Designing a nanobody against a Penicillium allergen

The target was an allergen from Penicillium, possibly a single domain of it: MHILHFMGALIWFGIGCQGYRPRPCSESAPKWPRQDVFILPRMYLVTNPARFTPPSDRKTHPRNVGLPYGSNIIEVAADQANQYKYVVRFNGPAEGEDWSVVIWNKLGPDGIQSGWPGKACRRFTLAAGQTRFIAFDENSQGGWAAAPGTAIPLDPKGGYASTWGEFDFGSSVNHGWSGFDVSAIQAQNAGLEVQGMQICDVLTHICSAITRDASHVQNAYTWDLADVRGIGGNLAPGPVRLQVALDYAK

The starting nanobody, numbered sequentially along the chain, was: EVQLVESGGGVVQPGRSLRLSCAASGFTFDYHSMHWVRQAPGKGLEWIGNINYYNRPKYNPSLKSLVTISRDDSTNTLYLQMNSLRAEDTAIYYCARRPDFFLYHFIDRDDFSWGKGTLVTVSS

Structure prediction before any mutation:
């Protein structure tokens, strides 16, 4: 019997959002393979750069950043999480000190990539063994960063400089597909410690993971891979249930 | 609005050096990785390299010994130094900005910002 799973998916879709957000609709899946990873950088993505017009960041791929700004990302109670289409469960470390988590939209309120320090939409802590649930609205794109202690390390330019999770939920430009990955790139660029993190989609069992100092890398970004598209989870349109393990040690 | 303006191109003799500049405006320059790309006559685009906002360059391995990429965040300017120029280095040289270097699922092909290019002609 599939009634509970079907009803759970319907309950996830459209309930618990603020009253001004419509229920998102899925479109046909785009034609690209799941988990497609480019081995080499795409240095020849276009045939003639004279055909490029300089686009504004806002006009190339509009994203849901909520109204008011950030309302597309909300913390929800564990017993309400199944009412939302896109949910991430954050698991604190197995032991040790509390960890801080920040979550941001890629685009700022002005449509420019400015969702760095002072513009994080959500901020919370996780004790050992604690879990917290975050729901995301359709067409949300951004990241999270996590680190032990009370604050996320910053680079000299004020950007978050710990291990990132990256997300794209129900992407309108990508015909409702979703994606996620773990990335060490920002911490590596800053010359700072790479924190362990694992993200798994519990519905498809696709994972992206990095252990401390990037000693083990599974389906995840490091600096050498920064120009490779599609690393991580590539999820067909539909509900998403991610589980994040902080301080991940394989 | 994002603007990228390349300059410093022209006719040079083989074996000489040349430095190209790219003046950037309309965005927070020091938060972006910046790229150099070239297109020789009748050929596709060739990636030369990039420099991230921490001043760490990465190069196309076939060009690594011939070029140096640098940036000056105080003047919003990207540079390409080319040495020991050869006839095959004749191309239009473009600078480019890629704003979402780290957020990749299903990259939007239109998220690059490009300049109009500057022509370099290496002739004996």

All structures and effects on binding described here were predicted by computation rather than measured.

The first variant, F106M/R109E in CDR3, left predicted affinity about the same. Phe106 had rested against target Asn234, whereas methionine lay against target Trp177 in a shifted pose. Position 109 only grazed target Arg229 as either arginine or glutamate, which may be why reversing its charge seemed to matter little. The starting sequence remained the working design.

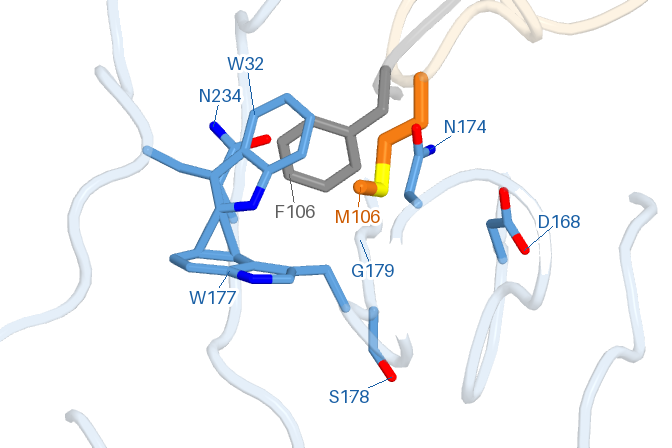
F106M is shown with the old side chain gray, the new one orange and target residues, including Trp177 and Asn234, blue. In every panel, a dashed line is a polar contact in that particular model; the text goes by what most predictions agree on, which may be fewer bonds.

With L103F/R109Y, also in CDR3, the modelled interface improved. Phe103 kept the leucine's contacts with target Gly142 and Glu166 and also reached Lys106. Tyr109 settled against target Pro41, Tyr44 and Arg229, where arginine had made almost no contact. The pose shifted, bringing binder Phe102 onto target Pro117. The aromatic rings probably covered more surface, although their contributions could not be separated. Both mutations were kept.

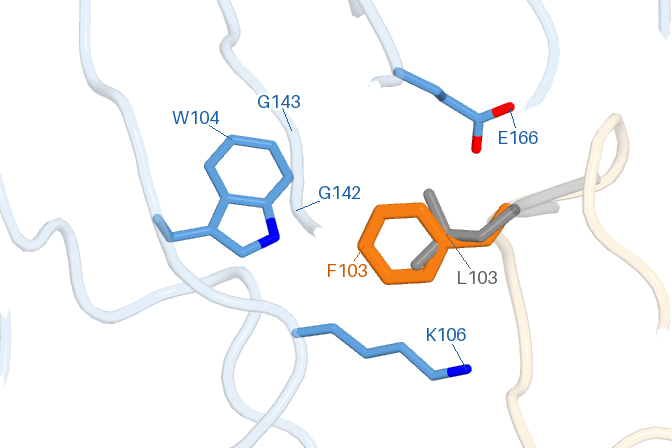
L103F is shown with target Trp104, Lys106, Gly142, Gly143 and Glu166.

Y109E/D110N in CDR3 was predicted to weaken binding. Glu109 exchanged the tyrosine's packing for a salt bridge to target Arg229. Position 110, which had only brushed target Tyr44, now hydrogen-bonded through its backbone to target Arg58. These polar gains apparently did not repay the loss of the ring, and the working design was unchanged.

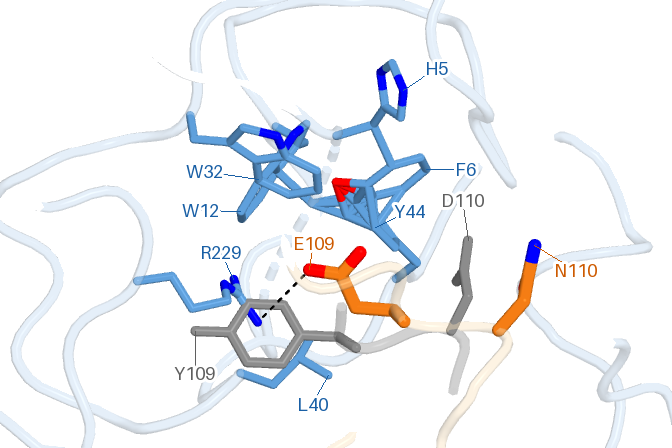
Y109E/D110N is shown with target residues including Leu40, Tyr44 and Arg229.

The calculation strongly disfavored Y31E/F106N. In the working design, Tyr31 of CDR1 lay against target Gly115 and Lys157, while Phe106 now sat among target Trp32, Glu166, Phe167, Asp168 and Gly179. The variant could not be placed reliably, so its contacts were unknown. Replacing both rings with smaller polar groups plausibly removed too much packing, and the pair was dropped.

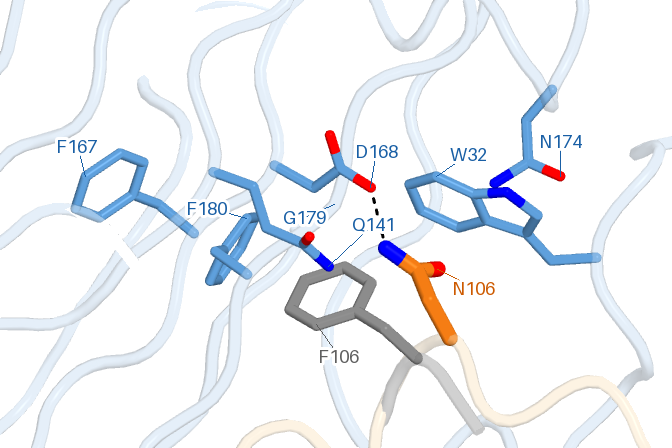
F106N is shown with target residues including Trp32, Phe167, Asp168 and Gly179.

Predicted affinity was higher for K58L/Y104H. In CDR2, Leu58 gave up the lysine's salt bridge to target Asp227 and its hydrogen bonds to the backbone of Trp223 and Asp224, simply resting against those latter residues. In CDR3, His104 preserved the tyrosine's backbone bonds to target Glu166 and Tyr221 and its packing with Ile185, Tyr221 and Ala226, but hydrogen-bonded to the Ala226 backbone instead of Gln186. The pose moved, bringing framework Leu45 onto target Pro49 and letting binder Asn52 bond to target Asn189. The smaller ring may have seated the loop better, though either mutation could have been responsible. Both entered the working design.

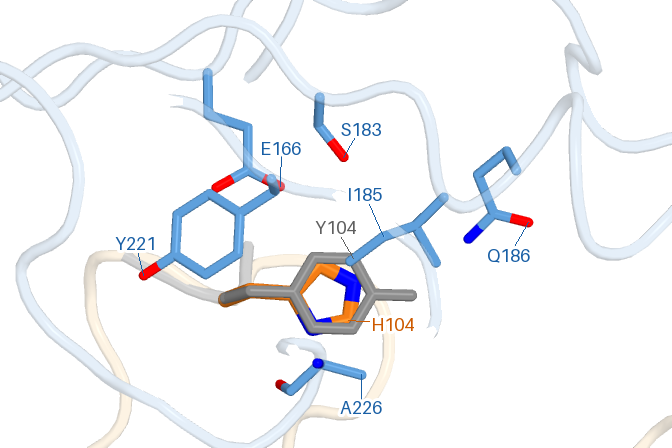
Y104H is shown with target residues including Ile185, Gln186, Tyr221 and Ala226.

S33K/H105K made the modelled interface deteriorate sharply. In CDR1, Lys33 turned a marginal contact with target Asp227 into a salt bridge. In CDR3, His105 had lain against target Trp32 and hydrogen-bonded to Asp181, Asn234 and the backbone of Phe180, Ile231 and Gly233. Lysine retained part of this network in a shifted pose, but its losses included the Trp32 contact and the bonds to Phe180 and Asp181. A flexible amine probably could not reproduce the geometry of the imidazole. Neither mutation was kept.

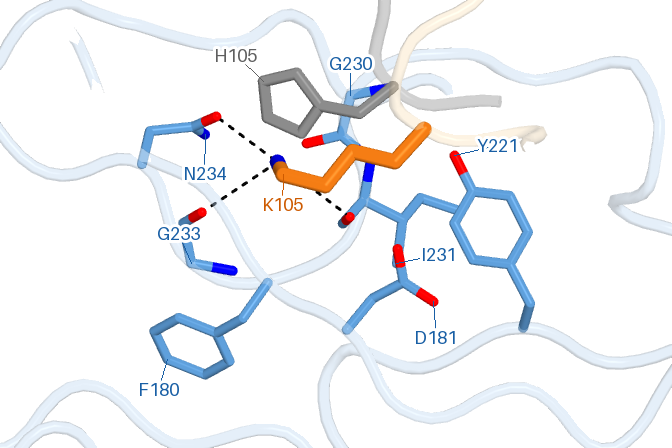
H105K is shown with target residues including Phe180, Asp181 and Asn234, with the old binder laid onto the new pose.

D30R/H104F gave a much lower predicted affinity and was set aside. Asp30 in CDR1 had formed a salt bridge with target Lys157, whereas arginine, now matching the lysine's charge, found no stable partner. Phe104 packed much as histidine had, but lacked a ring nitrogen to bond to the backbone of target Ala226. Either polar loss could have contributed.

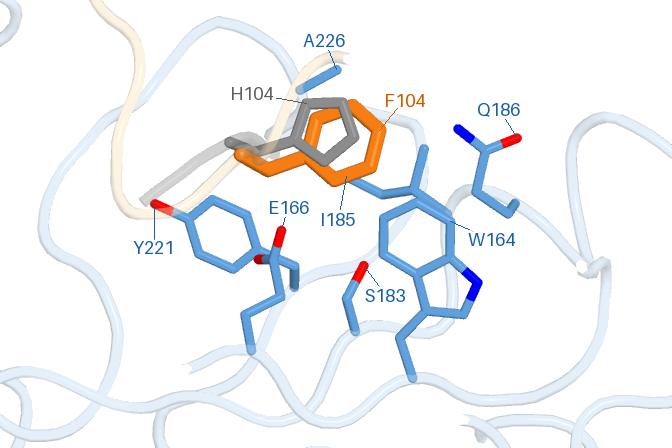
H104F is shown with target residues including Glu166, Ile185, Tyr221 and Ala226.

The calculation was essentially indifferent to H35R/H104E. Arg35 in CDR1 formed a salt bridge with target Asp227, which the histidine had scarcely reached. Glu104 kept the packing with target Ile185, Tyr221 and Ala226 and traded its predecessor's hydrogen bonds for one to the Asp227 backbone, placing its own negative charge near that aspartate. Gains and penalties may have cancelled, and the working design stayed as it was.

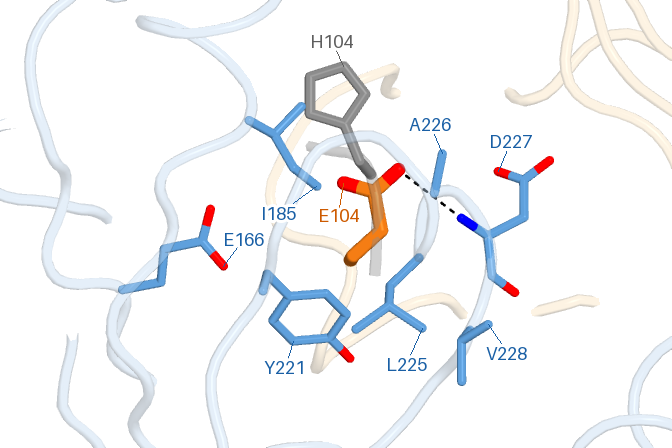
H104E is shown with target residues including Ile185, Tyr221, Ala226 and Asp227.

H104Q/D110N was predicted to weaken binding greatly. Position 110 had no persistent target contact before or after. Gln104 occupied the histidine's site but lost the hydrogen bonds to target Glu166 and Ala226, and the neighbouring binder Phe103 lost contact with target Gly143 and Trp164. This suggested a loosening of that stretch of CDR3, and the variant was discarded.

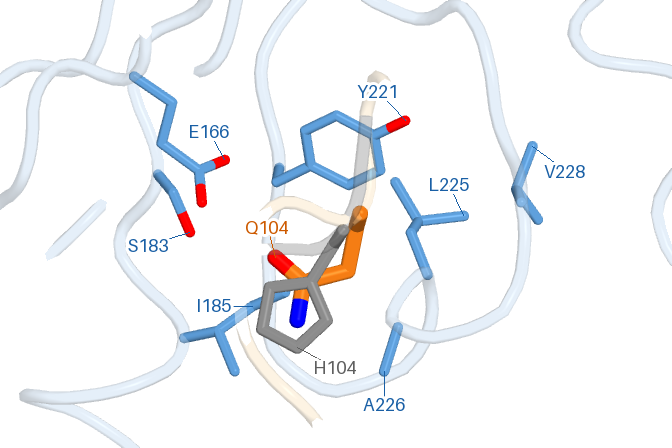
H104Q is shown with target residues including Glu166, Ile185, Tyr221 and Ala226.

H104M/F106W was heavily disfavored and was not carried forward. No trustworthy pose emerged to explain the result. Methionine could not have supplied the histidine's side-chain bond to target Ala226, and tryptophan may have been too bulky for the site that Phe106 filled beside target Trp32 and Phe167.

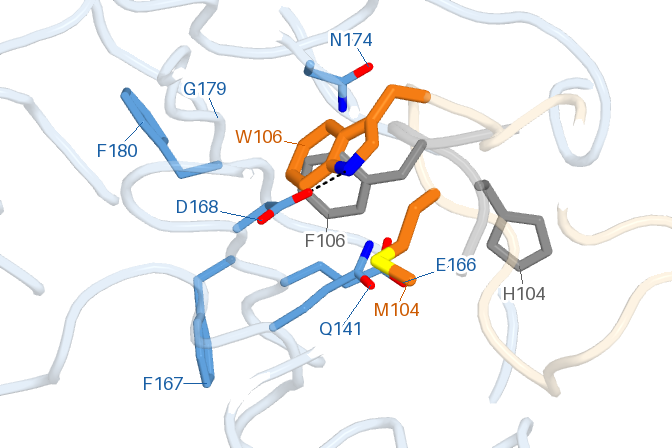
H104M/F106W is shown with target residues including Glu166, Phe167, Asp168 and Gly179.

For Y54W/H104Q, predicted affinity was lower. Tyr54 in CDR2 had touched target Asp155, Asn189 and Ala190, but the larger tryptophan retained only Asn189. Gln104 again lacked the bonds to target Glu166 and Ala226, and binder His105 also lost its backbone bond to Glu166. The recurrence suggested that glutamine suited this site poorly, although it was never tested alone. Both mutations were left behind.

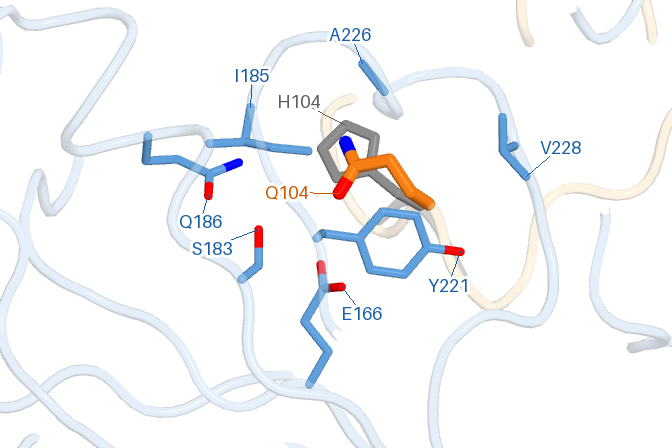
H104Q is shown with target residues including Glu166, Gln186, Tyr221 and Ala226.

The modelled interface deteriorated markedly with F106M/Y109V, which was not retained. In a shifted pose, Met106 merely skimmed the target, losing the phenylalanine's broad contact around Trp32 and Phe167. Tyr109 had lain against target Leu45 and Arg229 and bonded to the backbone of Asp227 and Arg229, while valine made no lasting contact. F106M had been tolerated in the first variant, so the cost may have come from losing the tyrosine, or from Phe106 having since become more fully engaged.

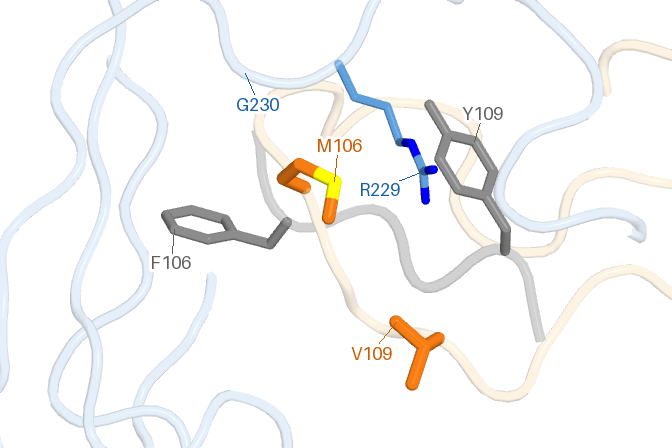
F106M/Y109V is shown with target Arg229 and Gly230, with the old binder laid onto the new pose.

Y31D/Y53Q lowered predicted affinity steeply. Tyr31 in CDR1 and Tyr53 in CDR2 had both leaned on target Lys157, with Tyr53 also bonding to target Gln186. Asp31 made a salt bridge to the lysine, but Gln53 held no stable contact. Aromatic packing along the lysine was apparently worth more than the added charge pair, and the working design kept both tyrosines.

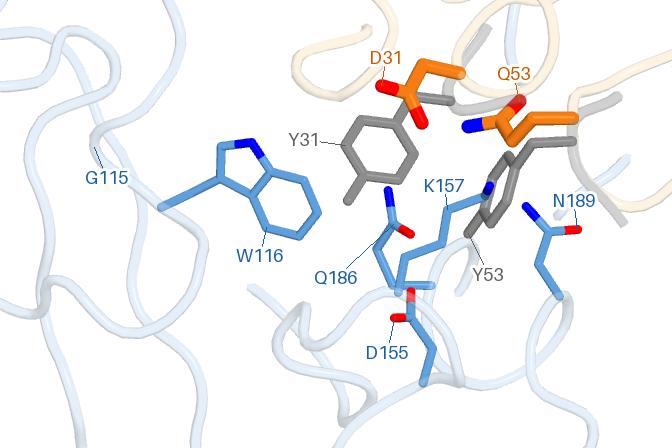
Y31D/Y53Q is shown with target residues including Asp155, Lys157 and Gln186.

I107E/Y109E in CDR3 was strongly disfavored by the calculation and was dropped. Ile107 had rested against target Asp227 and Arg229, the same segment that Tyr109 engaged. The variant had no dependable pose, but lost packing and added negative charge near Asp227 were plausible causes.

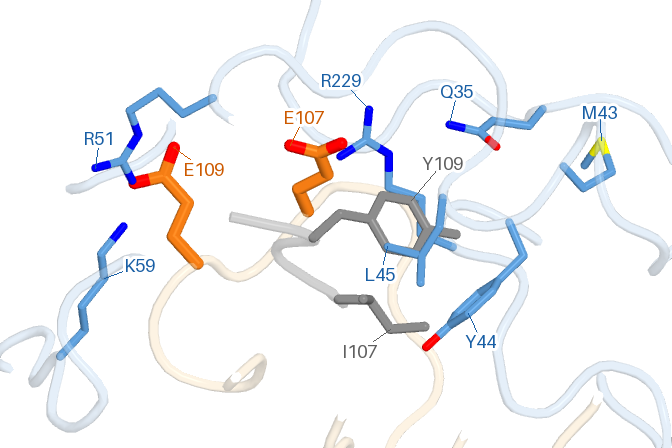
I107E/Y109E is shown with target residues including Tyr44, Leu45 and Arg229, with the variant laid onto the earlier design's pose.

H105R/Y109D was predicted to bind far more weakly. Its placement was too uncertain for contacts to be read. Arginine was probably too long for the histidine's hydrogen-bonded site by target Asp181, and aspartate offered little of the tyrosine's surface to target Arg229. The working design stood.

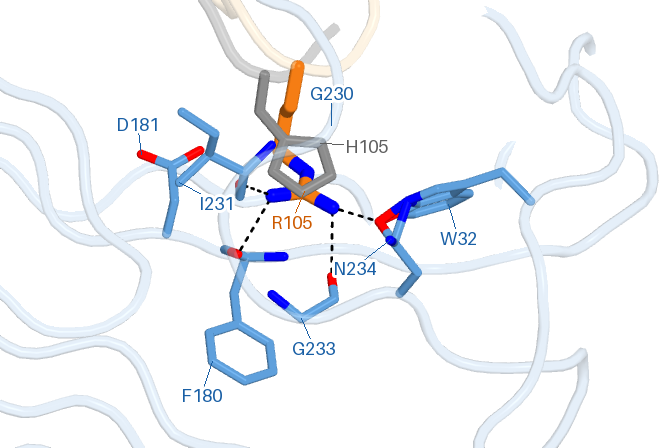
H105R is shown with target residues including Trp32, Asp181, Gly233 and Asn234.

F102R/D108E in CDR3 was predicted to strengthen binding. Phe102 had contacted target Trp116, Pro117 and Trp164. Arginine kept only Trp164 of these, but added a salt bridge to target Asp155 and a bond from its backbone to Gln186. Asp108 had hardly reached target His61, whereas the longer glutamate formed a salt bridge with target Arg229. Binder Asp100 also came against target Lys106. Better charge pairing was the likely explanation, with the credit undivided, and both mutations were kept.

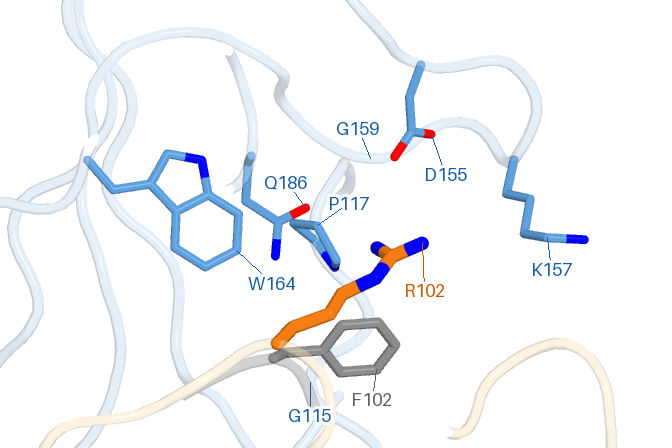
F102R is shown with target residues including Pro117, Asp155, Trp164 and Gln186.

The best design overall therefore carried K58L/F102R/L103F/Y104H/D108E/R109Y. The calculation favored it by a wide margin over the start, although its interface was predicted with only moderate confidence. Its sequence was: EVQLVESGGGVVQPGRSLRLSCAASGFTFDYHSMHWVRQAPGKGLEWIGNINYYNRPLYNPSLKSLVTISRDDSTNTLYLQMNSLRAEDTAIYYCARRPDFRFHHFIEYDDFSWGKGTLVTVSS

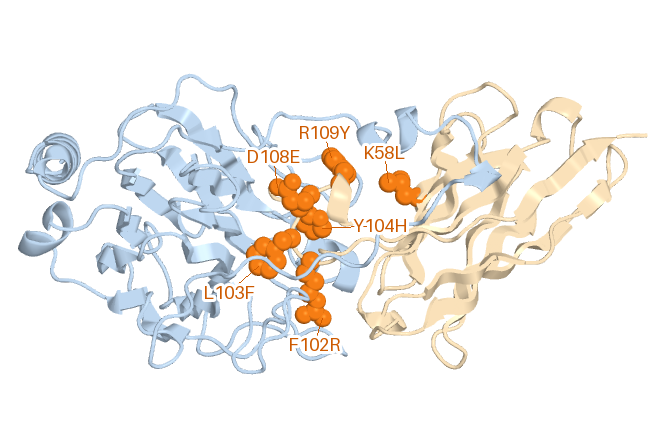
The final complex is shown with the target pale blue, the binder pale orange and the side chains that differ from the start as orange spheres.

The predictions favored a binder whose CDR3 carried the interface through a run of rings, with the caveat that mutations always came in pairs. Phe103 lay against target Lys106, Gly142 and Trp164, and Phe106 against Trp32 and Phe167. Between them, histidines combined packing with hydrogen bonds, His104 at target Tyr221 and Ala226, and His105 at Asp181 and the Gly230 to Asn234 segment. Ile107 and Tyr109 covered target Asp227 and Arg229. Outside CDR3, the favored residues were tyrosines at 31, 53 and 54, around target Lys157 and Asn189, and leucine served at 58.

Around this core, the calculation favored complementary charges, pairing binder Asp30, Arg98, Arg102 and Glu108 with target Lys157, Asp227, Asp155 and Arg229, respectively. A new salt bridge was no guarantee of a predicted gain, however. The changes to avoid were long basic side chains at 105, acidic or small ones in place of Tyr109, and the exchange of the tyrosines beside target Lys157 for smaller polar residues, while no variant replacing His104 or Phe106 did better than break even.